# Fitting a minibinder around a proline loop

A proline sits in a loop at the centre of this site, offering its rigid, nonpolar ring to the binder. The target is a GXWXG domain-containing protein from Aspergillus.

Target sequence: MTVTKPQMYHSLHYTQTKRDPRPVEEYFLSLIKQQDCFDSSELQDVFDHLPGVQPDVLLGEWEAHILRSGHPSDSVAEKLLPLIKVVHSRTSVTKYSLDGKIRKSLPDWGDMFLSEITYRGVSSAALIYDDHPRVDYLRYVNEHTIAGAHWSKKEDEAGVVYFYLSKH

Starting binder: MTKEEVKEKIKELIKNPPPSYDYGGDPEEMAENVEKELNSYSLEGLERYYKNLDAFFRRLAER

That proline, target Pro72, initially meets binder Tyr21, Leu53 and Phe56. The site also includes target Asp36, Cys37 and Arg68, a helix carrying Ser75, Val76, Glu78 and Lys79, and acidic Glu155 and Glu157. All structures and outcomes here are computed, with no binding measured. Each trial mutates the template, meaning the best design so far.

## Trial 1: Asn33Gln + Glu37His + Arg63Glu

This combination is predicted to be harmful. In the template, binder Glu37 rests against target Arg68 and Glu78, while binder Asn33 and Arg63 only graze the surface. The mutant cannot be placed reliably, so contacts cannot explain the loss.

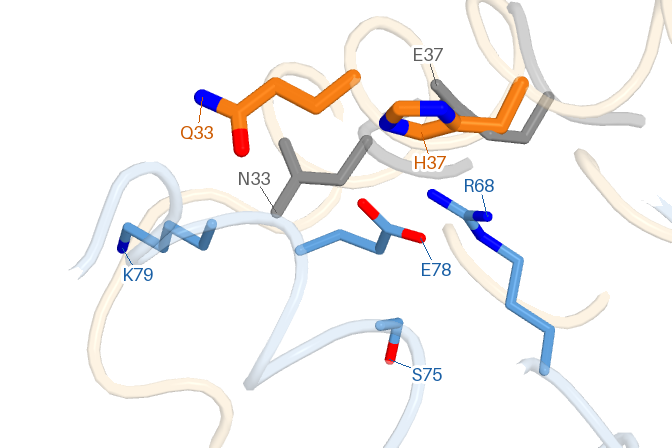
Glu37His and Asn33Gln beside target Arg68, Ser75, Glu78 and Lys79, with old side chains gray, new ones orange and target residues blue. The close-ups each come from a single predicted structure, whose polar contacts are dashed; the text goes by what most predictions agree on, which may be fewer bonds.

## Trial 2: Tyr41Phe

Tyr41Phe brings a large predicted gain and enters the template. Either ring at this binder loop position lies against target Asp36, Cys37 and Arg68. Only the hydroxyl is removed, which suggests that it costs more to strip of water than it recovers through interactions here.

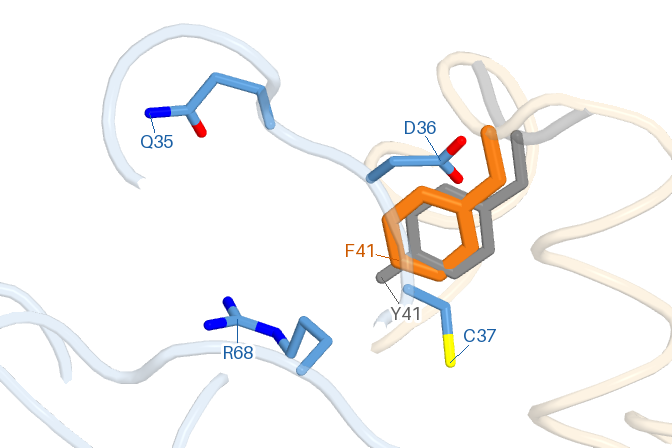
Tyr41Phe beside target Asp36, Cys37 and Arg68.

## Trial 3: Val34Leu + Glu37Tyr + Phe56Tyr

Predicted affinity increases with these mutations, and all three are carried forward. In binder helix 2, the longer Leu34 reaches target Asp74 as well as Ser75, while Tyr37 trades a salt bridge with target Arg68 for a hydrogen bond to Glu78. In helix 3, Tyr56 keeps the old ring's target partners, Pro72, Glu157 and Ala158. Fuller packing and less repulsion from target Glu78 may help, but no single mutation can be credited.

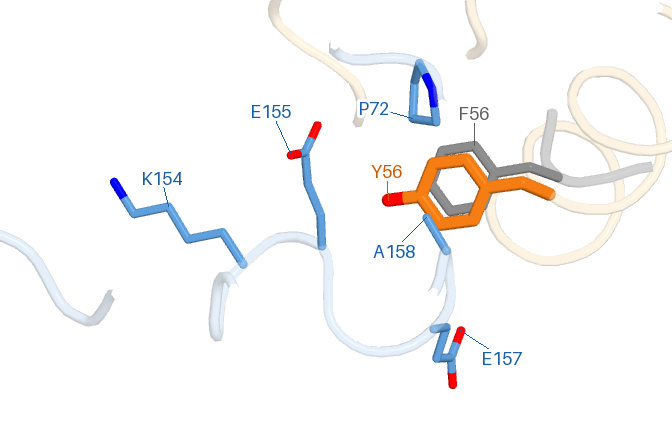
Phe56Tyr beside target Pro72, Glu157 and Ala158.

## Trial 4: Tyr56Arg

Tyr56Arg is predicted to be harmless but offers no gain, so the template stands. Arginine still touches target Pro72 and adds hydrogen bonds to target Ser40, Ser69, Gly70 and Ala158. Losing the ring's contact with target Glu157, and several helix 2 interactions with target Glu78, may offset these bonds.

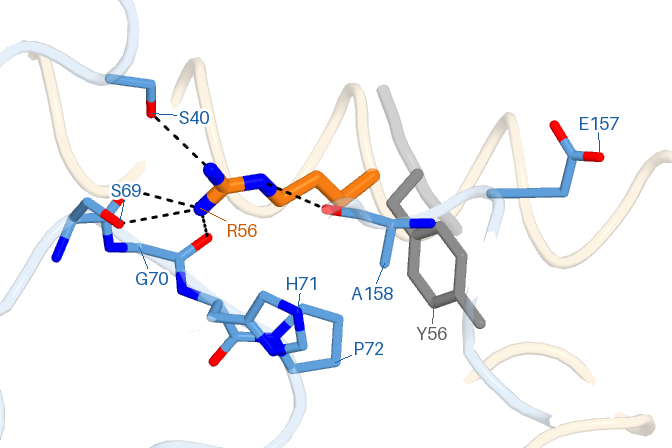
Tyr56Arg among target Ser40, Ser69, Gly70, Pro72 and Ala158.

## Trial 5: Tyr37Pro + Leu53His + Tyr56Phe

This set leaves predicted affinity about level and is not kept. His53, in binder helix 3, adds packing and a backbone-to-backbone hydrogen bond with target Gly70. Binder Pro37 loses the hydrogen bond to target Glu78, and proline generally strains helices, so opposing effects may cancel.

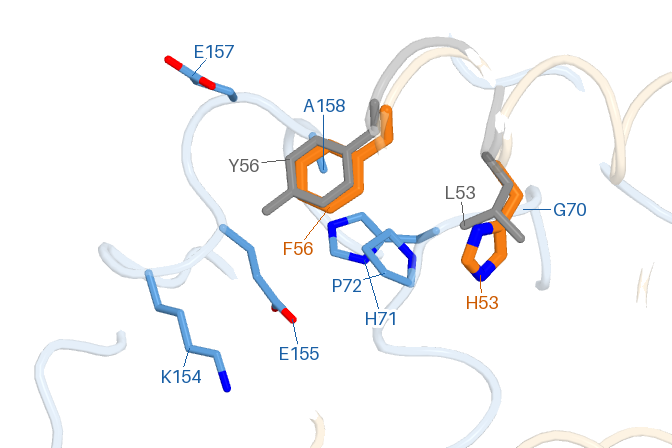
Tyr56Phe and Leu53His near target Gly70, Pro72 and Ala158.

## Trial 6: Tyr21Arg + Met30Thr + Tyr37Trp

Together these cause a large predicted loss. In the template, binder loop residue Tyr21 contacts target Pro72 and Glu155, and Met30 in helix 2 covers target Ser75 and Val76. Neither replacement holds a lasting contact, and the binder shifts, with Trp37 against target Arg68, Asp74 and Ser75. Lost nonpolar packing is a plausible cause, though tryptophan's bulk may contribute.

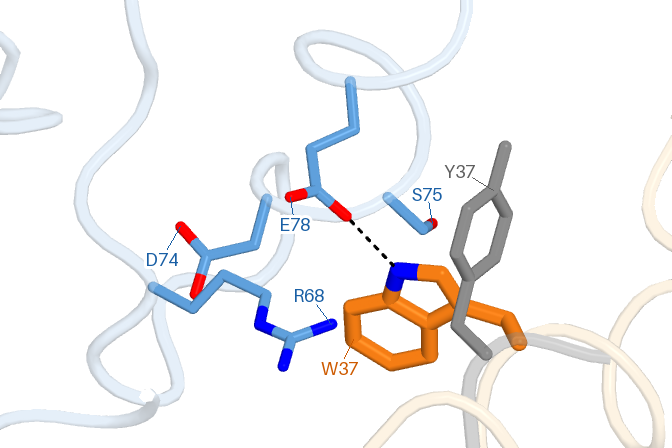
Tyr37Trp near target Arg68, Asp74 and Ser75, with the old binder overlaid on the new pose.

## Trial 7: Asn33Asp

Asn33Asp is expected to reduce affinity. The asparagine, in binder helix 2, hydrogen-bonds to the backbone of target Ser75 and touches Glu78. Aspartate exchanges these contacts for a salt bridge with target Lys79, which apparently cannot replace the amide's hydrogen bond and packing.

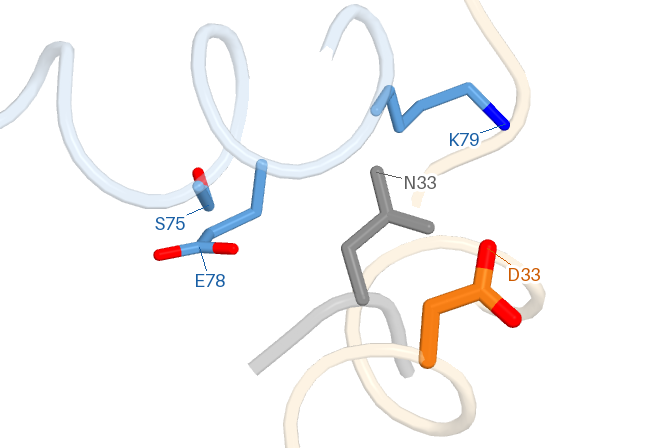
Asn33Asp beside target Ser75, Glu78 and Lys79.

## Trial 8: Tyr37Glu + Ser40Lys

This pair outperforms the template in silico and is adopted. Binder Glu37 regains its salt bridge with target Arg68, despite lying near negatively charged Glu78. Binder Lys40, also in helix 2, merely brushes target Gln35, where serine makes a hydrogen bond to the backbone. The restored bridge may help, but the two mutations are not separated here.

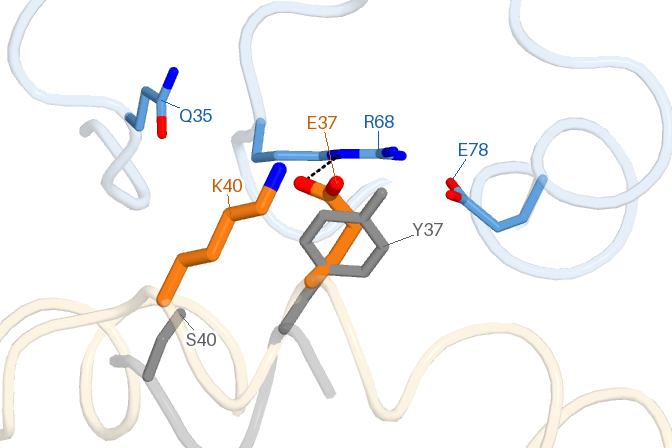
Tyr37Glu and Ser40Lys near target Gln35, Arg68 and Glu78.

## Trial 9: Phe41Tyr

With Phe41Tyr, predicted affinity decreases. The ring keeps the same three neighbours, while binder Arg48 loses a salt bridge to target Asp39. This mirrors trial 2 in a different background, strengthening the inference that the hydroxyl suits this patch poorly.

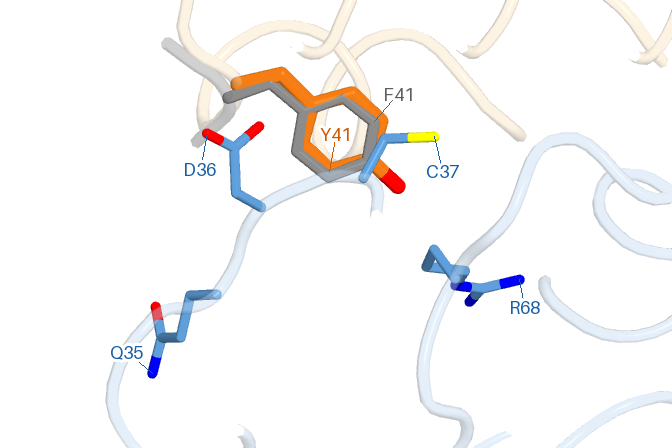
Phe41Tyr beside target Asp36, Cys37 and Arg68.

## Trial 10: Tyr23Glu

Tyr23Glu underperforms in silico. The binder loop gives up a ring lying on target Val76 and places a carboxylate near target Glu155. Lost hydrophobic contact and repulsion between like charges probably both count.

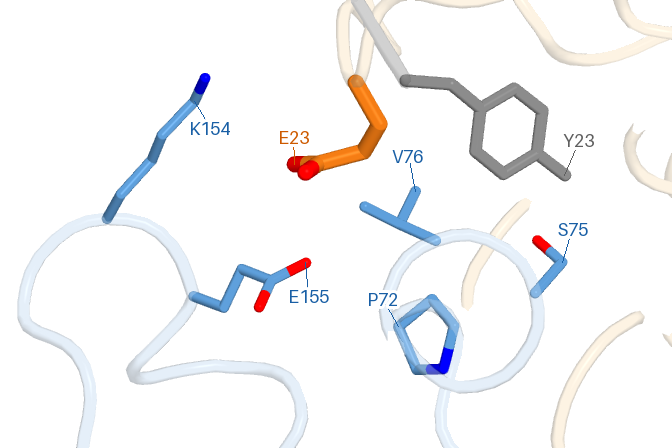
Tyr23Glu near target Val76 and Glu155.

## Trial 11: Tyr21Phe + Lys40Ser

These two mutations are expected to reduce affinity sharply. Binder Phe21 still meets target Pro72 but lacks tyrosine's hydrogen bonds to that residue's backbone and to target Glu155. Either residue at binder position 40 only skims target Gln35. The missing hydroxyl is therefore the likelier cause, though it is not tested alone.

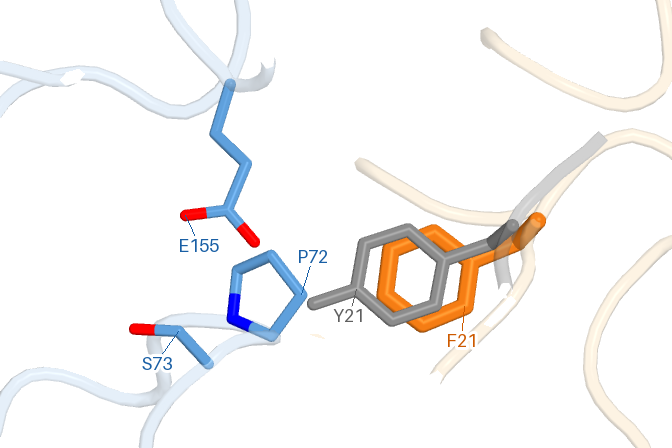
Tyr21Phe beside target Pro72, Ser73 and Glu155.

## Trial 12: Glu29Tyr

Glu29Tyr is roughly neutral in silico and is not retained. This position in binder helix 2 swaps a salt bridge with target Lys79 for packing against it. Lysine has both a charged tip and a nonpolar stem, which may explain why either partner serves.

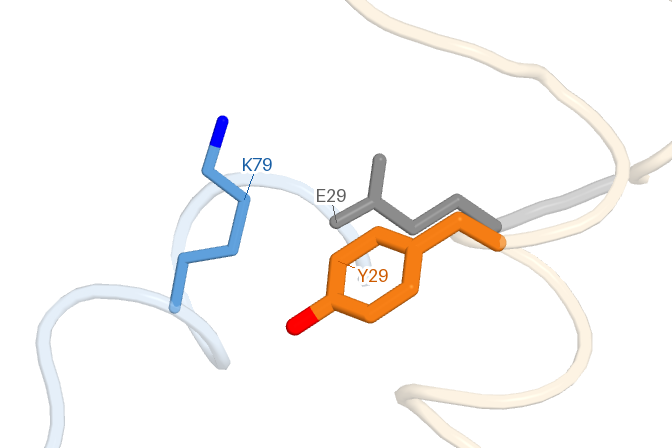
Glu29Tyr beside target Lys79.

## Trial 13: Glu37Pro + Phe41Tyr + Tyr56Phe

A large predicted loss follows these mutations. Binder Pro37 cannot form the salt bridge to target Arg68, binder Phe56 loses contact with target Glu157, and position 41 regains its hydroxyl. The drop exceeds that of Phe41Tyr alone, suggesting an added cost from one or both companions.

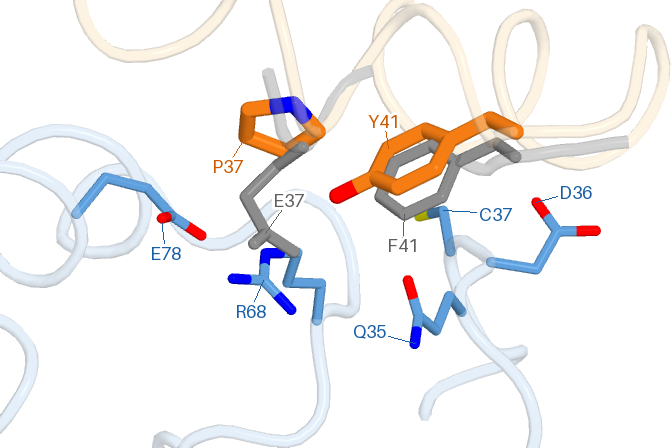
Phe41Tyr and Glu37Pro near target Asp36, Cys37, Arg68 and Glu78.

## Trial 14: Met30Asp + Glu37Phe + Tyr56Phe

This trio is predicted to be harmful. Binder Asp30 leaves target Val76 and pairs with Lys79, which loses its bridge to binder Glu29. Binder Phe37 touches target Arg68 and Asp74 but offers no charge. One salt bridge thus moves, while another disappears along with some nonpolar packing, plausibly a poor exchange.

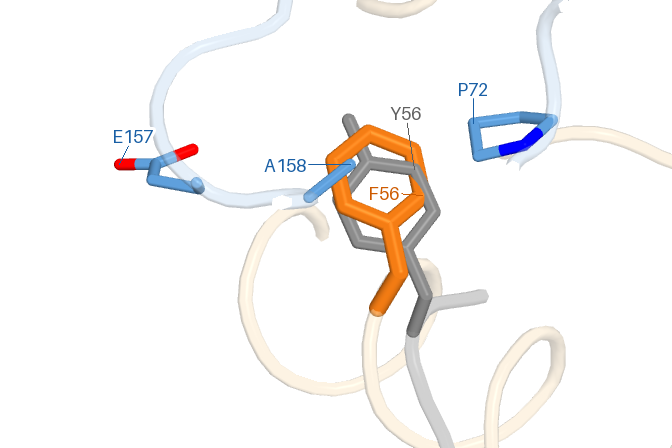
Tyr56Phe beside target Pro72, Glu157 and Ala158.

## Trial 15: Asn33Asp + Ser42Asn + Arg59Lys

Predicted affinity decreases steeply with this set. In the template, binder Asn33 and Arg59 hydrogen-bond to the target backbone at Ser75 and Glu157, respectively, and binder loop residue Ser42 bonds to target Asp36. All these bonds vanish, and Asp33 again pairs with target Lys79. Even similar side chains can apparently lack the geometry that hydrogen bonds demand.

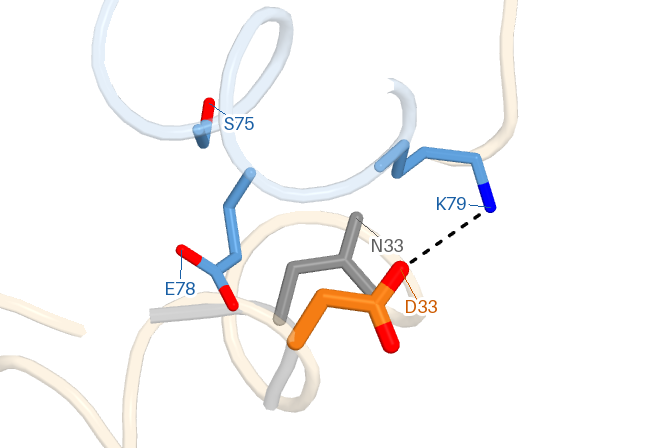
Asn33Asp near target Ser75, Glu78 and Lys79.

## Trial 16: Phe41His + Leu53His + Phe57Ala

This variant underperforms severely in silico. It replaces three hydrophobic binder residues: Phe41 at target Cys37, Leu53 on target Pro72, and Phe57 at that proline's edge. Reduced nonpolar surface may be responsible, but the modelled placement is too uncertain to reveal new contacts.

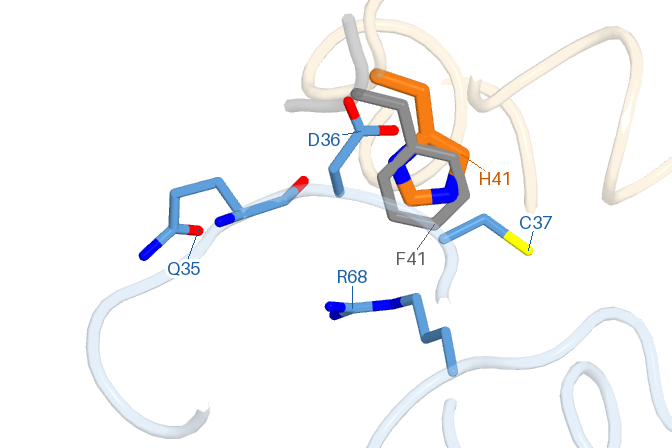
Phe41His with target Asp36, Cys37 and Arg68.

## The resulting design

The best design is the template from trial 8, a large predicted gain over the start. It carries Val34Leu + Ser40Lys + Tyr41Phe + Phe56Tyr, with position 37 back at glutamate.

Final binder: MTKEEVKEKIKELIKNPPPSYDYGGDPEEMAENLEKELNKFSLEGLERYYKNLDAYFRRLAER

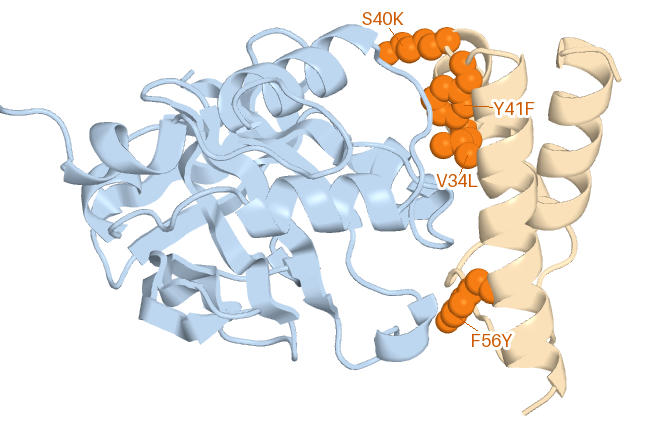
The final complex, with the target pale blue, the binder pale orange and side chains that differ from the start as orange spheres.

## What this target wants from a binder

The predictions most clearly favor phenylalanine at binder position 41, against target Asp36, Cys37 and Arg68. At binder position 21 they appear to favor tyrosine, whose hydroxyl finds hydrogen-bond partners. Binder Leu53 and Tyr56 help cover target Pro72, while Tyr23 and Met30 supply nonpolar surface for target Val76.

Among polar binder residues, the predictions favor a neutral amide at 33 for the target's Ser75 backbone. Evidence from combined mutations also supports Glu37 facing target Arg68, Ser42 facing target Asp36, and Arg59 facing target Glu157. There is latitude at binder position 29, which accepts glutamate or tyrosine, and at 56, which accepts tyrosine or arginine.

The predictions argue against a hydroxyl at binder position 41, acids at 23 or 33, and removing several hydrophobic side chains together. They also disfavor giving up existing packing and hydrogen bonds for a new salt bridge to target Lys79.